# Nanobody design against a sunflower heavy metal-associated domain

The target was a heavy metal-associated domain superfamily protein from Helianthus annuus.

Target sequence: MLQKKIVINIQTNCEKCRTEAMKAAAKALGVNSVEVQGEDKKRMVVIGEGVDAAALTKLVRKKIKNASLEMVQQL

Starting nanobody, numbered sequentially along the chain: QVQLQESGGGLVQAGGSLRLSCAASGHTFSIKLMGWFRQAPGKEREFVGAIDSGDGSTSYADSVKDRFTISRDNAKNTVYLEMNNLKPEDTAVYYCAAVVAPNVSSYSWRFFIYWGQGTQVTVSS

The predicted pose of the binder on its target:
Amino acid sequence: MLQKKIVINIQTNCEKCRTEAMKAAAKALGVNSVEVQGEDKKRMVVIGEGVDAAALTKLVRKKIKNASLEMVQQL
Amino acid sequence: QVQLQESGGGLVQAGGSLRLSCAASGHTFSIKLMGWFRQAPGKEREFVGAIDSGDGSTSYADSVKDRFTISRDNAKNTVYLEMNNLKPEDTAVYYCAAVVAPNVSSYSWRFFIYWGQGTQVTVSS
């Protein structure tokens, strides 16, 4: 119903770190899907309902310290 | 496609224990993470805990840490949630969830979250 698109920049060349960050994001409240986009795989796109973008970014930072919130869009 | 079937919910006294089961079927090789969420009346669904399909490592929400244990039986494609020292605030519908990566392309990696139907856990004081 109140779906959001949240984009987090993840600046890492570590494939395992990227996969672990996606798993961490999937654990956040309200997340329906997690995708890593781009040929460089530096954009994590999360779709969900009632997702707290700041809390989500903190979860991702536990795996990728330099992760930063790029965008929040109400869908 | 992945299907999840929960069992083991019920009524239990505070301080008691209960074990939930979640059997996965379908394209289970695509499952990367399995776990549990819960939703109490009038509250948002919250993460409880999960187990990694690859290395078996577990993670838990702070509210259930040291009381709940997740384990798996790979031969049965089944994940368990052992709940100990239950409290009334643990009362909720418990949902099994699976994080699935059904395909990988050279341009994107996507995880989908599949849900079971839920099983009621009620903890009386």

All structures were predicted, and every effect came from comparing computed interfaces rather than from measurement.

## 1. S108A/W109G

The CDR3 mutant S108A/W109G ranked about level with the starting design, which remained the running best. Binder S108 had hydrogen-bonded to target E35, while binder W109 lay against target E15 and M22 and bonded backbone to backbone with V36. The edits removed a hydroxyl and a large ring, but the mutant had no reliable pose to explain the unchanged rank.

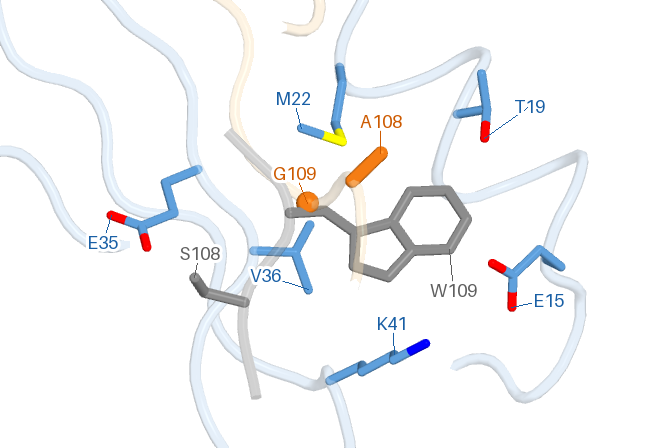
S108A/W109G near target E15, M22, E35 and V36, with old side chains gray, new ones orange and target residues blue. These views use one predicted model apiece and draw its polar contacts as dashes; the text follows the consensus of the predictions, so the two can differ.

## 2. F111M/F112Q

Predicted affinity rose with F111M/F112Q, which became the running best. Binder M111 kept the phenylalanine's contacts with target M22 and K23 and its backbone hydrogen bond to V34. Binder F112 had only grazed target N32, whereas Q112 hydrogen-bonded to its backbone. An amide may suit that strand edge better than a ring, although neither edit was tested alone.

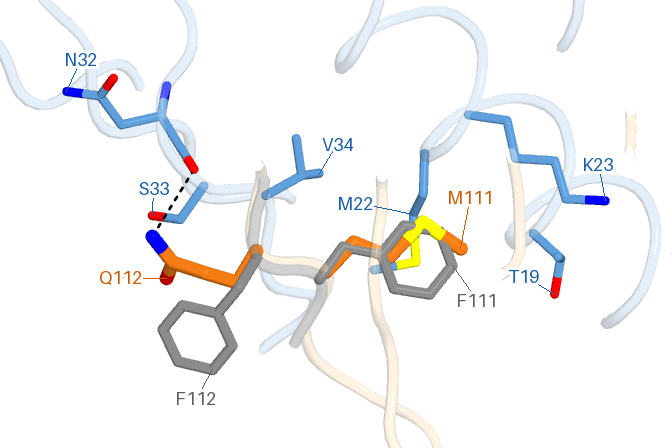
F111M/F112Q with target M22, K23, N32 and V34.

## 3. D52S/V99N/W109F

D52S/V99N/W109F ranked lower than the running best and was dropped. In CDR2, binder D52 had formed a salt bridge with target K23, which serine cannot make. In CDR3, V99N put a polar group where valine had met target A26, and W109F shrank the ring that had rested on target K41. Any of these could have contributed, and the mutant's placement was uncertain.

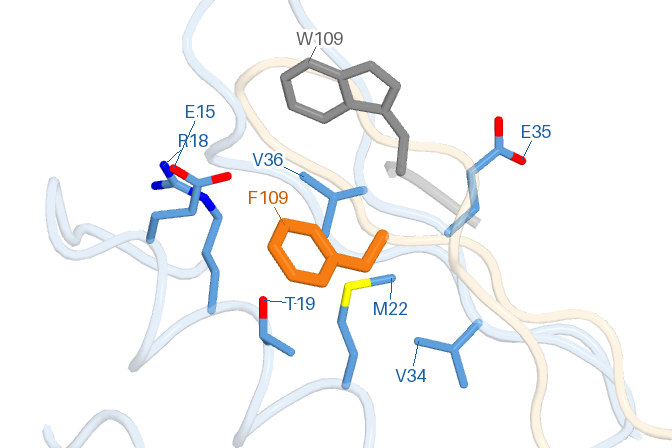
W109F overlaid on the earlier design's pose, near target E15, M22 and V36.

## 4. L33Q/R110S/I113L

With L33Q/R110S/I113L, predicted affinity fell sharply, and the running best stood. Binder L33 in CDR1 had touched target K27, and binder R110 had lain against target E35. Binder I113 had fitted against target A26, V31 and N32, with a backbone hydrogen bond to the last. No dependable pose emerged, perhaps because three separate contact patches were altered at once.

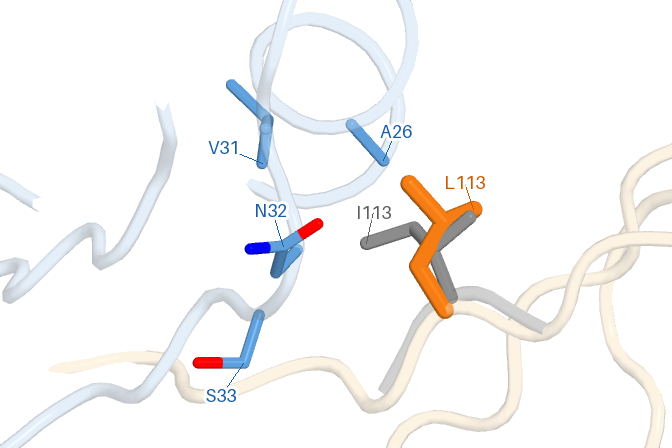
I113L overlaid on the earlier design's pose, beside target A26, V31, N32 and S33.

## 5. L33F/S106G

The mutant L33F/S106G ranked worse and was set aside. Binder L33 had leaned on target K27, while S106 in CDR3 had only brushed target K41. A rigid ring may fit poorly beside the target helix, or glycine may have loosened the binder loop. The predicted pose was too uncertain to distinguish these possibilities.

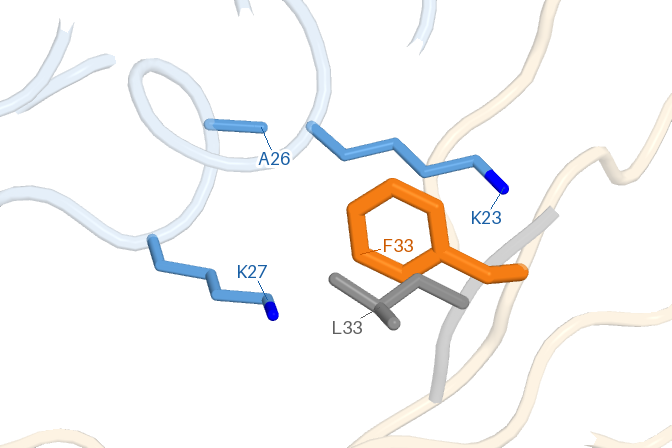
L33F beside target K23, A26 and K27.

## 6. S106A/W109Y

S106A/W109Y left predicted affinity essentially unchanged and was not carried forward. Binder A106 made a backbone hydrogen bond to target K41, which serine had scarcely reached. Binder Y109 rested on target M22 rather than K41 and retained the backbone bond with target V36. Main-chain bonds need no particular side chain, which may be why the pair was tolerated.

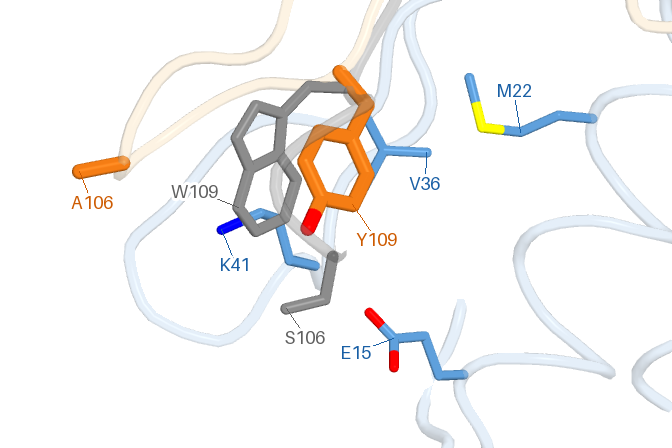
S106A/W109Y with target E15, M22, V36 and K41.

## 7. M111F/Q112Y

M111F/Q112Y ranked far lower, so the running best held. Binder position 111, which contacted target M22 and K23, returned to its original phenylalanine. Position 112 lost the glutamine that had bonded to the backbone of target N32. Since F111 had been accommodated in the starting design, tyrosine at 112 seemed the likelier problem, though there was no trustworthy pose to confirm it.

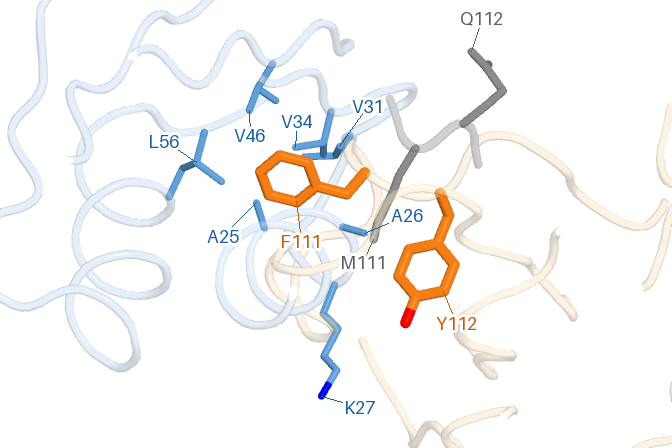
M111F/Q112Y overlaid on the earlier design's pose, with target A26, K27, V31 and V34.

## 8. W109G/M111F/Q112Y

Predicted affinity fell for W109G/M111F/Q112Y, and the edits were discarded. Besides replacing binder M111 and Q112 again, this mutant removed the tryptophan that had lain on target K41. Glycine could in principle still pair with the backbone of target V36, but the binder could not be placed reliably. The contacts did not explain why the drop was milder than in mutant 7.

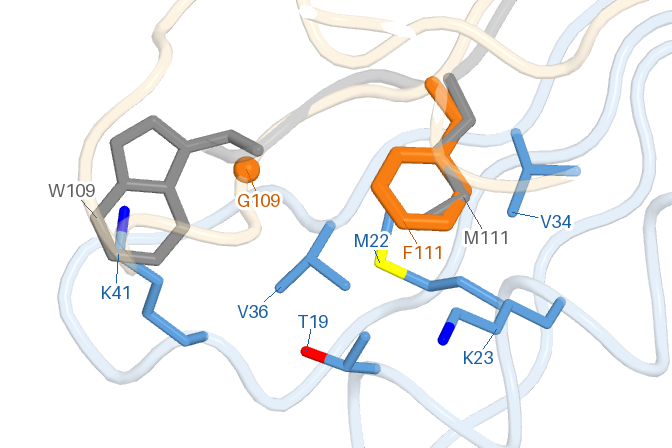
W109G/M111F near target M22, K23, V34, V36 and K41.

## 9. L33A/S59D/V99T

L33A/S59D/V99T ranked much worse and was not kept. Binder L33 and S59 had both engaged target K27, by packing and by a hydrogen bond respectively, and binder V99 had covered target A26. Aspartate might pair with a lysine, but the other two edits took nonpolar surface away from this end of the helix. That loss was a plausible cause, though the new contacts were unresolved.

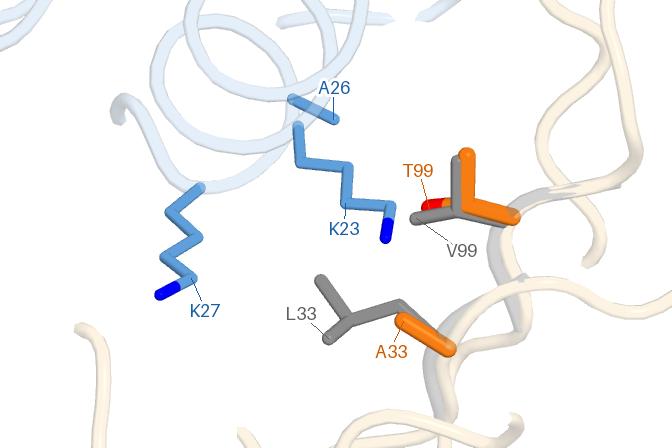
L33A/V99T overlaid on the earlier design's pose, beside target K23, A26 and K27.

## 10. L33D/W109Y

The mutant L33D/W109Y ranked higher and became the running best. Where binder L33 had simply touched target K27, D33 formed a salt bridge with it and also contacted target K23. Binder Y109 traded target K41 for M22 while keeping the backbone bond to V36.

Nearby, target K27 exchanged binder F47 and S59 for V99 and I113. Binder I113 left target A26, and binder Q112 reached target S33. W109Y had been part of a neutral pair in mutant 6, which hinted that an acid beside two lysines helped, without isolating its effect.

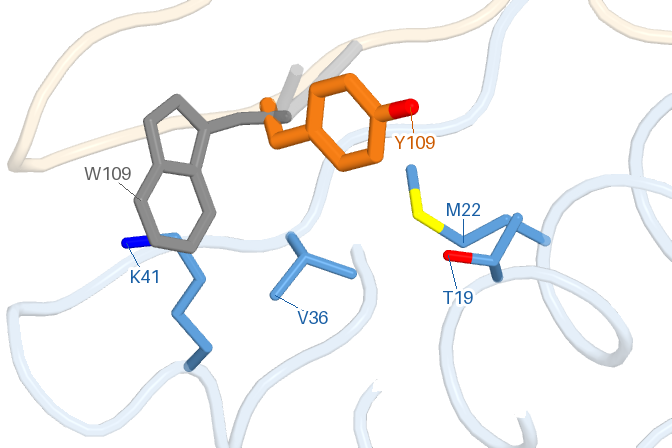
W109Y among target T19, M22, V36 and K41.

## 11. D33Q/D55T/R110D

Predicted affinity fell steeply with D33Q/D55T/R110D, leaving the running best in place. Binder D33 lost the charge that had paired with target K27, and R110D put an acid where arginine had lain against target E35, inviting repulsion. Binder D55 had made only glancing contact with target K16. The charge changes at 33 and 110 were thus the likelier causes, although the pose was unreliable.

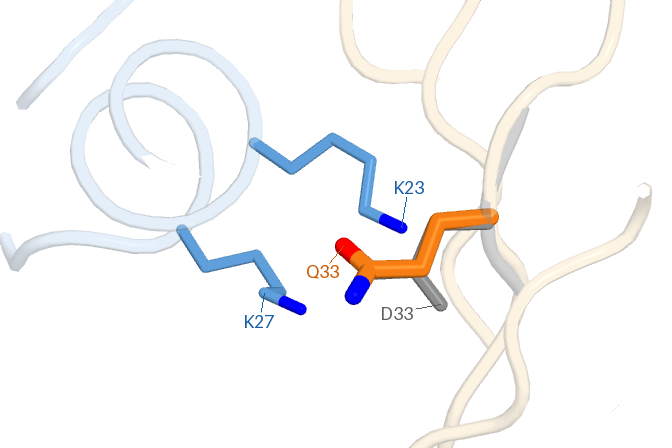
D33Q overlaid on the earlier design's pose, with target K23 and K27.

## 12. D33V/V99Y/Y107H

D33V/V99Y/Y107H ranked far worse and was dropped. Valine at binder position 33 could not maintain the salt bridge to target K27, and tyrosine at 99 may have crowded target A26 and K27. Histidine offered a smaller ring than binder Y107, which had lain on target E39 and bonded to the backbone of G38. With no clear pose, these effects could not be separated.

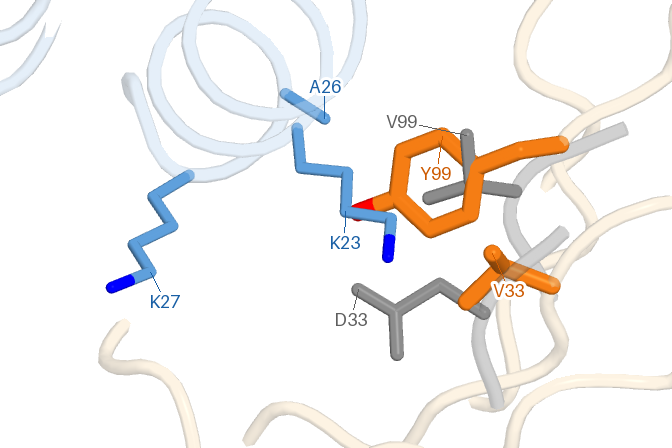
D33V/V99Y beside target K23, A26 and K27.

## 13. D55H/V99A/S106F

A large fall in predicted affinity followed D55H/V99A/S106F, and none of the edits was retained. Binder D55 had hardly met target K16, but V99 had sat against target A26 and K27, and S106 had made a backbone hydrogen bond to target K41. Alanine may have left a gap at the helix, or phenylalanine may have displaced the CDR3 loop. The mutant's own contacts were uncertain.

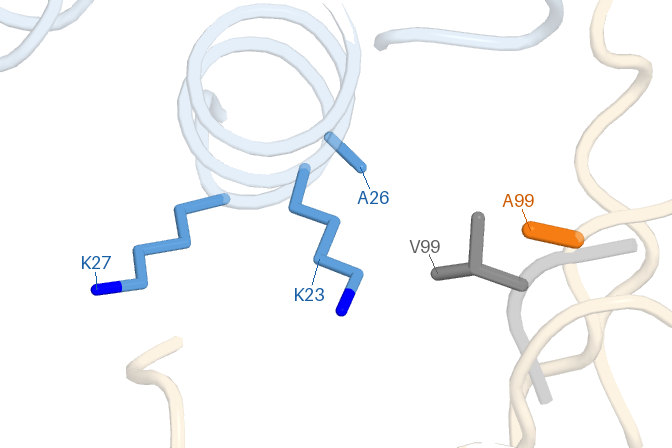
V99A facing target K23, A26 and K27.

## 14. K32I/M111W

K32I/M111W ranked much lower, and the running best was unchanged. Binder K32 in CDR1 had only skimmed target K23, whereas M111 had nestled against target M22 and K23 and paired with the backbone of V34. One edit removed a peripheral charge and the other added bulk at the centre. No convincing pose resulted, so the contacts did not establish which mattered.

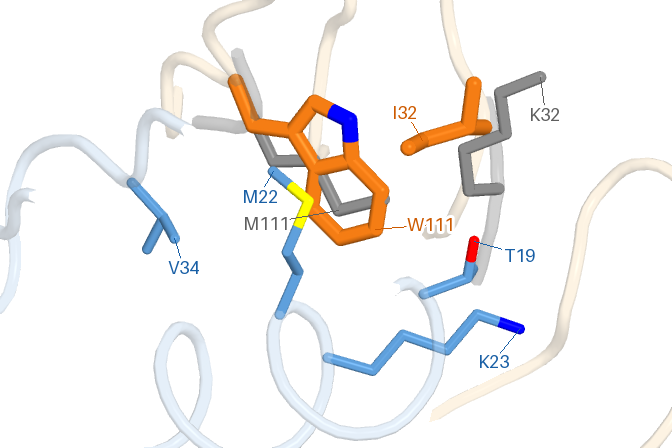
K32I/M111W with target T19, M22, K23 and V34.

## 15. D33L/Y107G

The mutant D33L/Y107G ranked lower and was not adopted. Binder L33 replaced the salt bridge to target K27 with simple packing, and that lysine regained binder F47 and S59 while losing V99. Binder G107 kept neither the tyrosine's contact with target E39 nor its backbone bond to G38. Target K41 gained binder Y109 but lost its bond to S106. A more flexible glycine may have released this stretch of CDR3, though the missing salt bridge could also have counted.

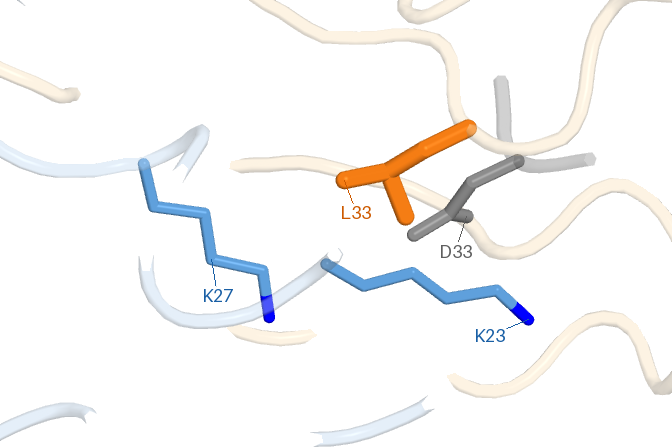
D33L next to target K23 and K27.

## 16. D33L/P102I/M111W

Predicted affinity rose with D33L/P102I/M111W, making it the running best. Binder W111 kept methionine's contacts with target M22, K23 and V34, and its broader ring also reached T19. Binder L33 stayed against target K23 but gave up the salt bridge to K27, which again engaged binder F47 and S59 instead of V99. Binder Y107 gained a hydrogen bond to target E39, while position 102 had no stable target contact before or after.

Wider coverage of the helix may have helped. However, M111W had also been in the much lower-ranked mutant 14, so its neighbours probably mattered, whether through retaining K32, restoring L33 or reshaping CDR3 at 102.

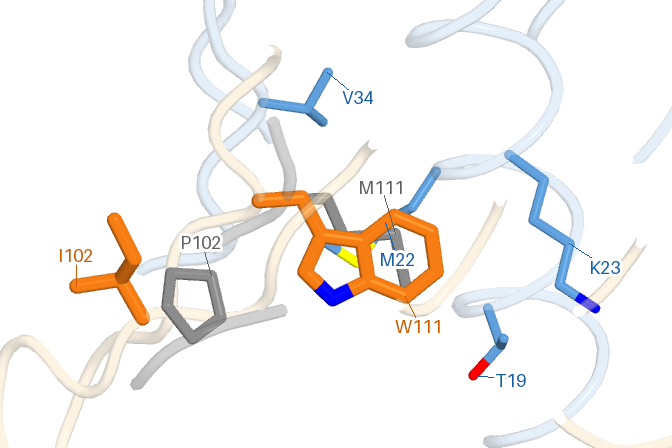
P102I/M111W with target T19, M22, K23 and V34.

## 17. L33T/D52E/Y109R

L33T/D52E/Y109R ranked worse and was not carried forward. Binder T33 and E52 both lost contact with target K23, so keeping the negative charge at 52 did not preserve its salt bridge. Binder R109 retained the backbone bond to target V36 but gave up tyrosine's packing against M22, V36 and K41. It formed a salt bridge with target E15, possibly offset by repulsion from target R18. Binder S59 and V99 also let go of the helix, while framework R45 met target L29.

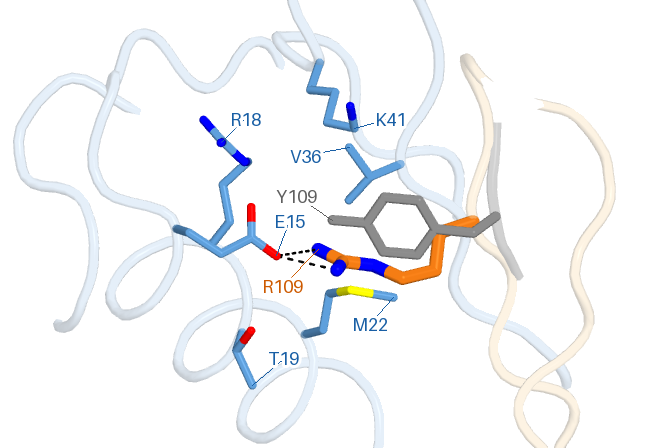
Y109R among target E15, R18, M22, V36 and K41.

## The final design

Mutant 16 was the best overall. It differed from the start by P102I/W109Y/F111W/F112Q and ranked far higher, with moderate confidence in its predicted interface.

Final sequence: QVQLQESGGGLVQAGGSLRLSCAASGHTFSIKLMGWFRQAPGKEREFVGAIDSGDGSTSYADSVKDRFTISRDNAKNTVYLEMNNLKPEDTAVYYCAAVVAINVSSYSYRWQIYWGQGTQVTVSS

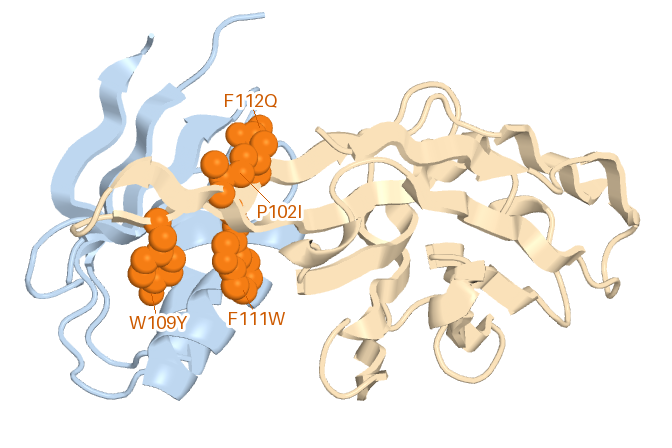
The final complex, with the target pale blue, the binder pale orange and side chains that differ from the start as orange spheres.

## What the target wants from a binder

The predictions favored a CDR3 running along the target's strand edge, with binder positions 107, 109, 111 and 113 bonded backbone to backbone with target G38, V36, V34 and N32. The preferred side chains were tyrosine at 107 against target E39, an aromatic at 109, a large hydrophobic residue at 111 over target M22 and K23, glutamine at 112 and isoleucine at 113. Binder S108 and R110 offered a hydroxyl and a positive charge to target E35.

Along the helix, the predictions favored compact valine at binder 99 against target A26, aspartate at 52 for target K23, and leucine or aspartate at 33, depending on context. Binder F37, F47 and S59 surrounded target K27, and framework E44 met target L29.

The changes to avoid, as predicted, were replacing binder V99, D52 or R110, shrinking Y107, and introducing tyrosine at 112 or arginine at 109. Each appeared only in lower-ranked mutants, but always alongside other edits, so its individual cost remained an inference.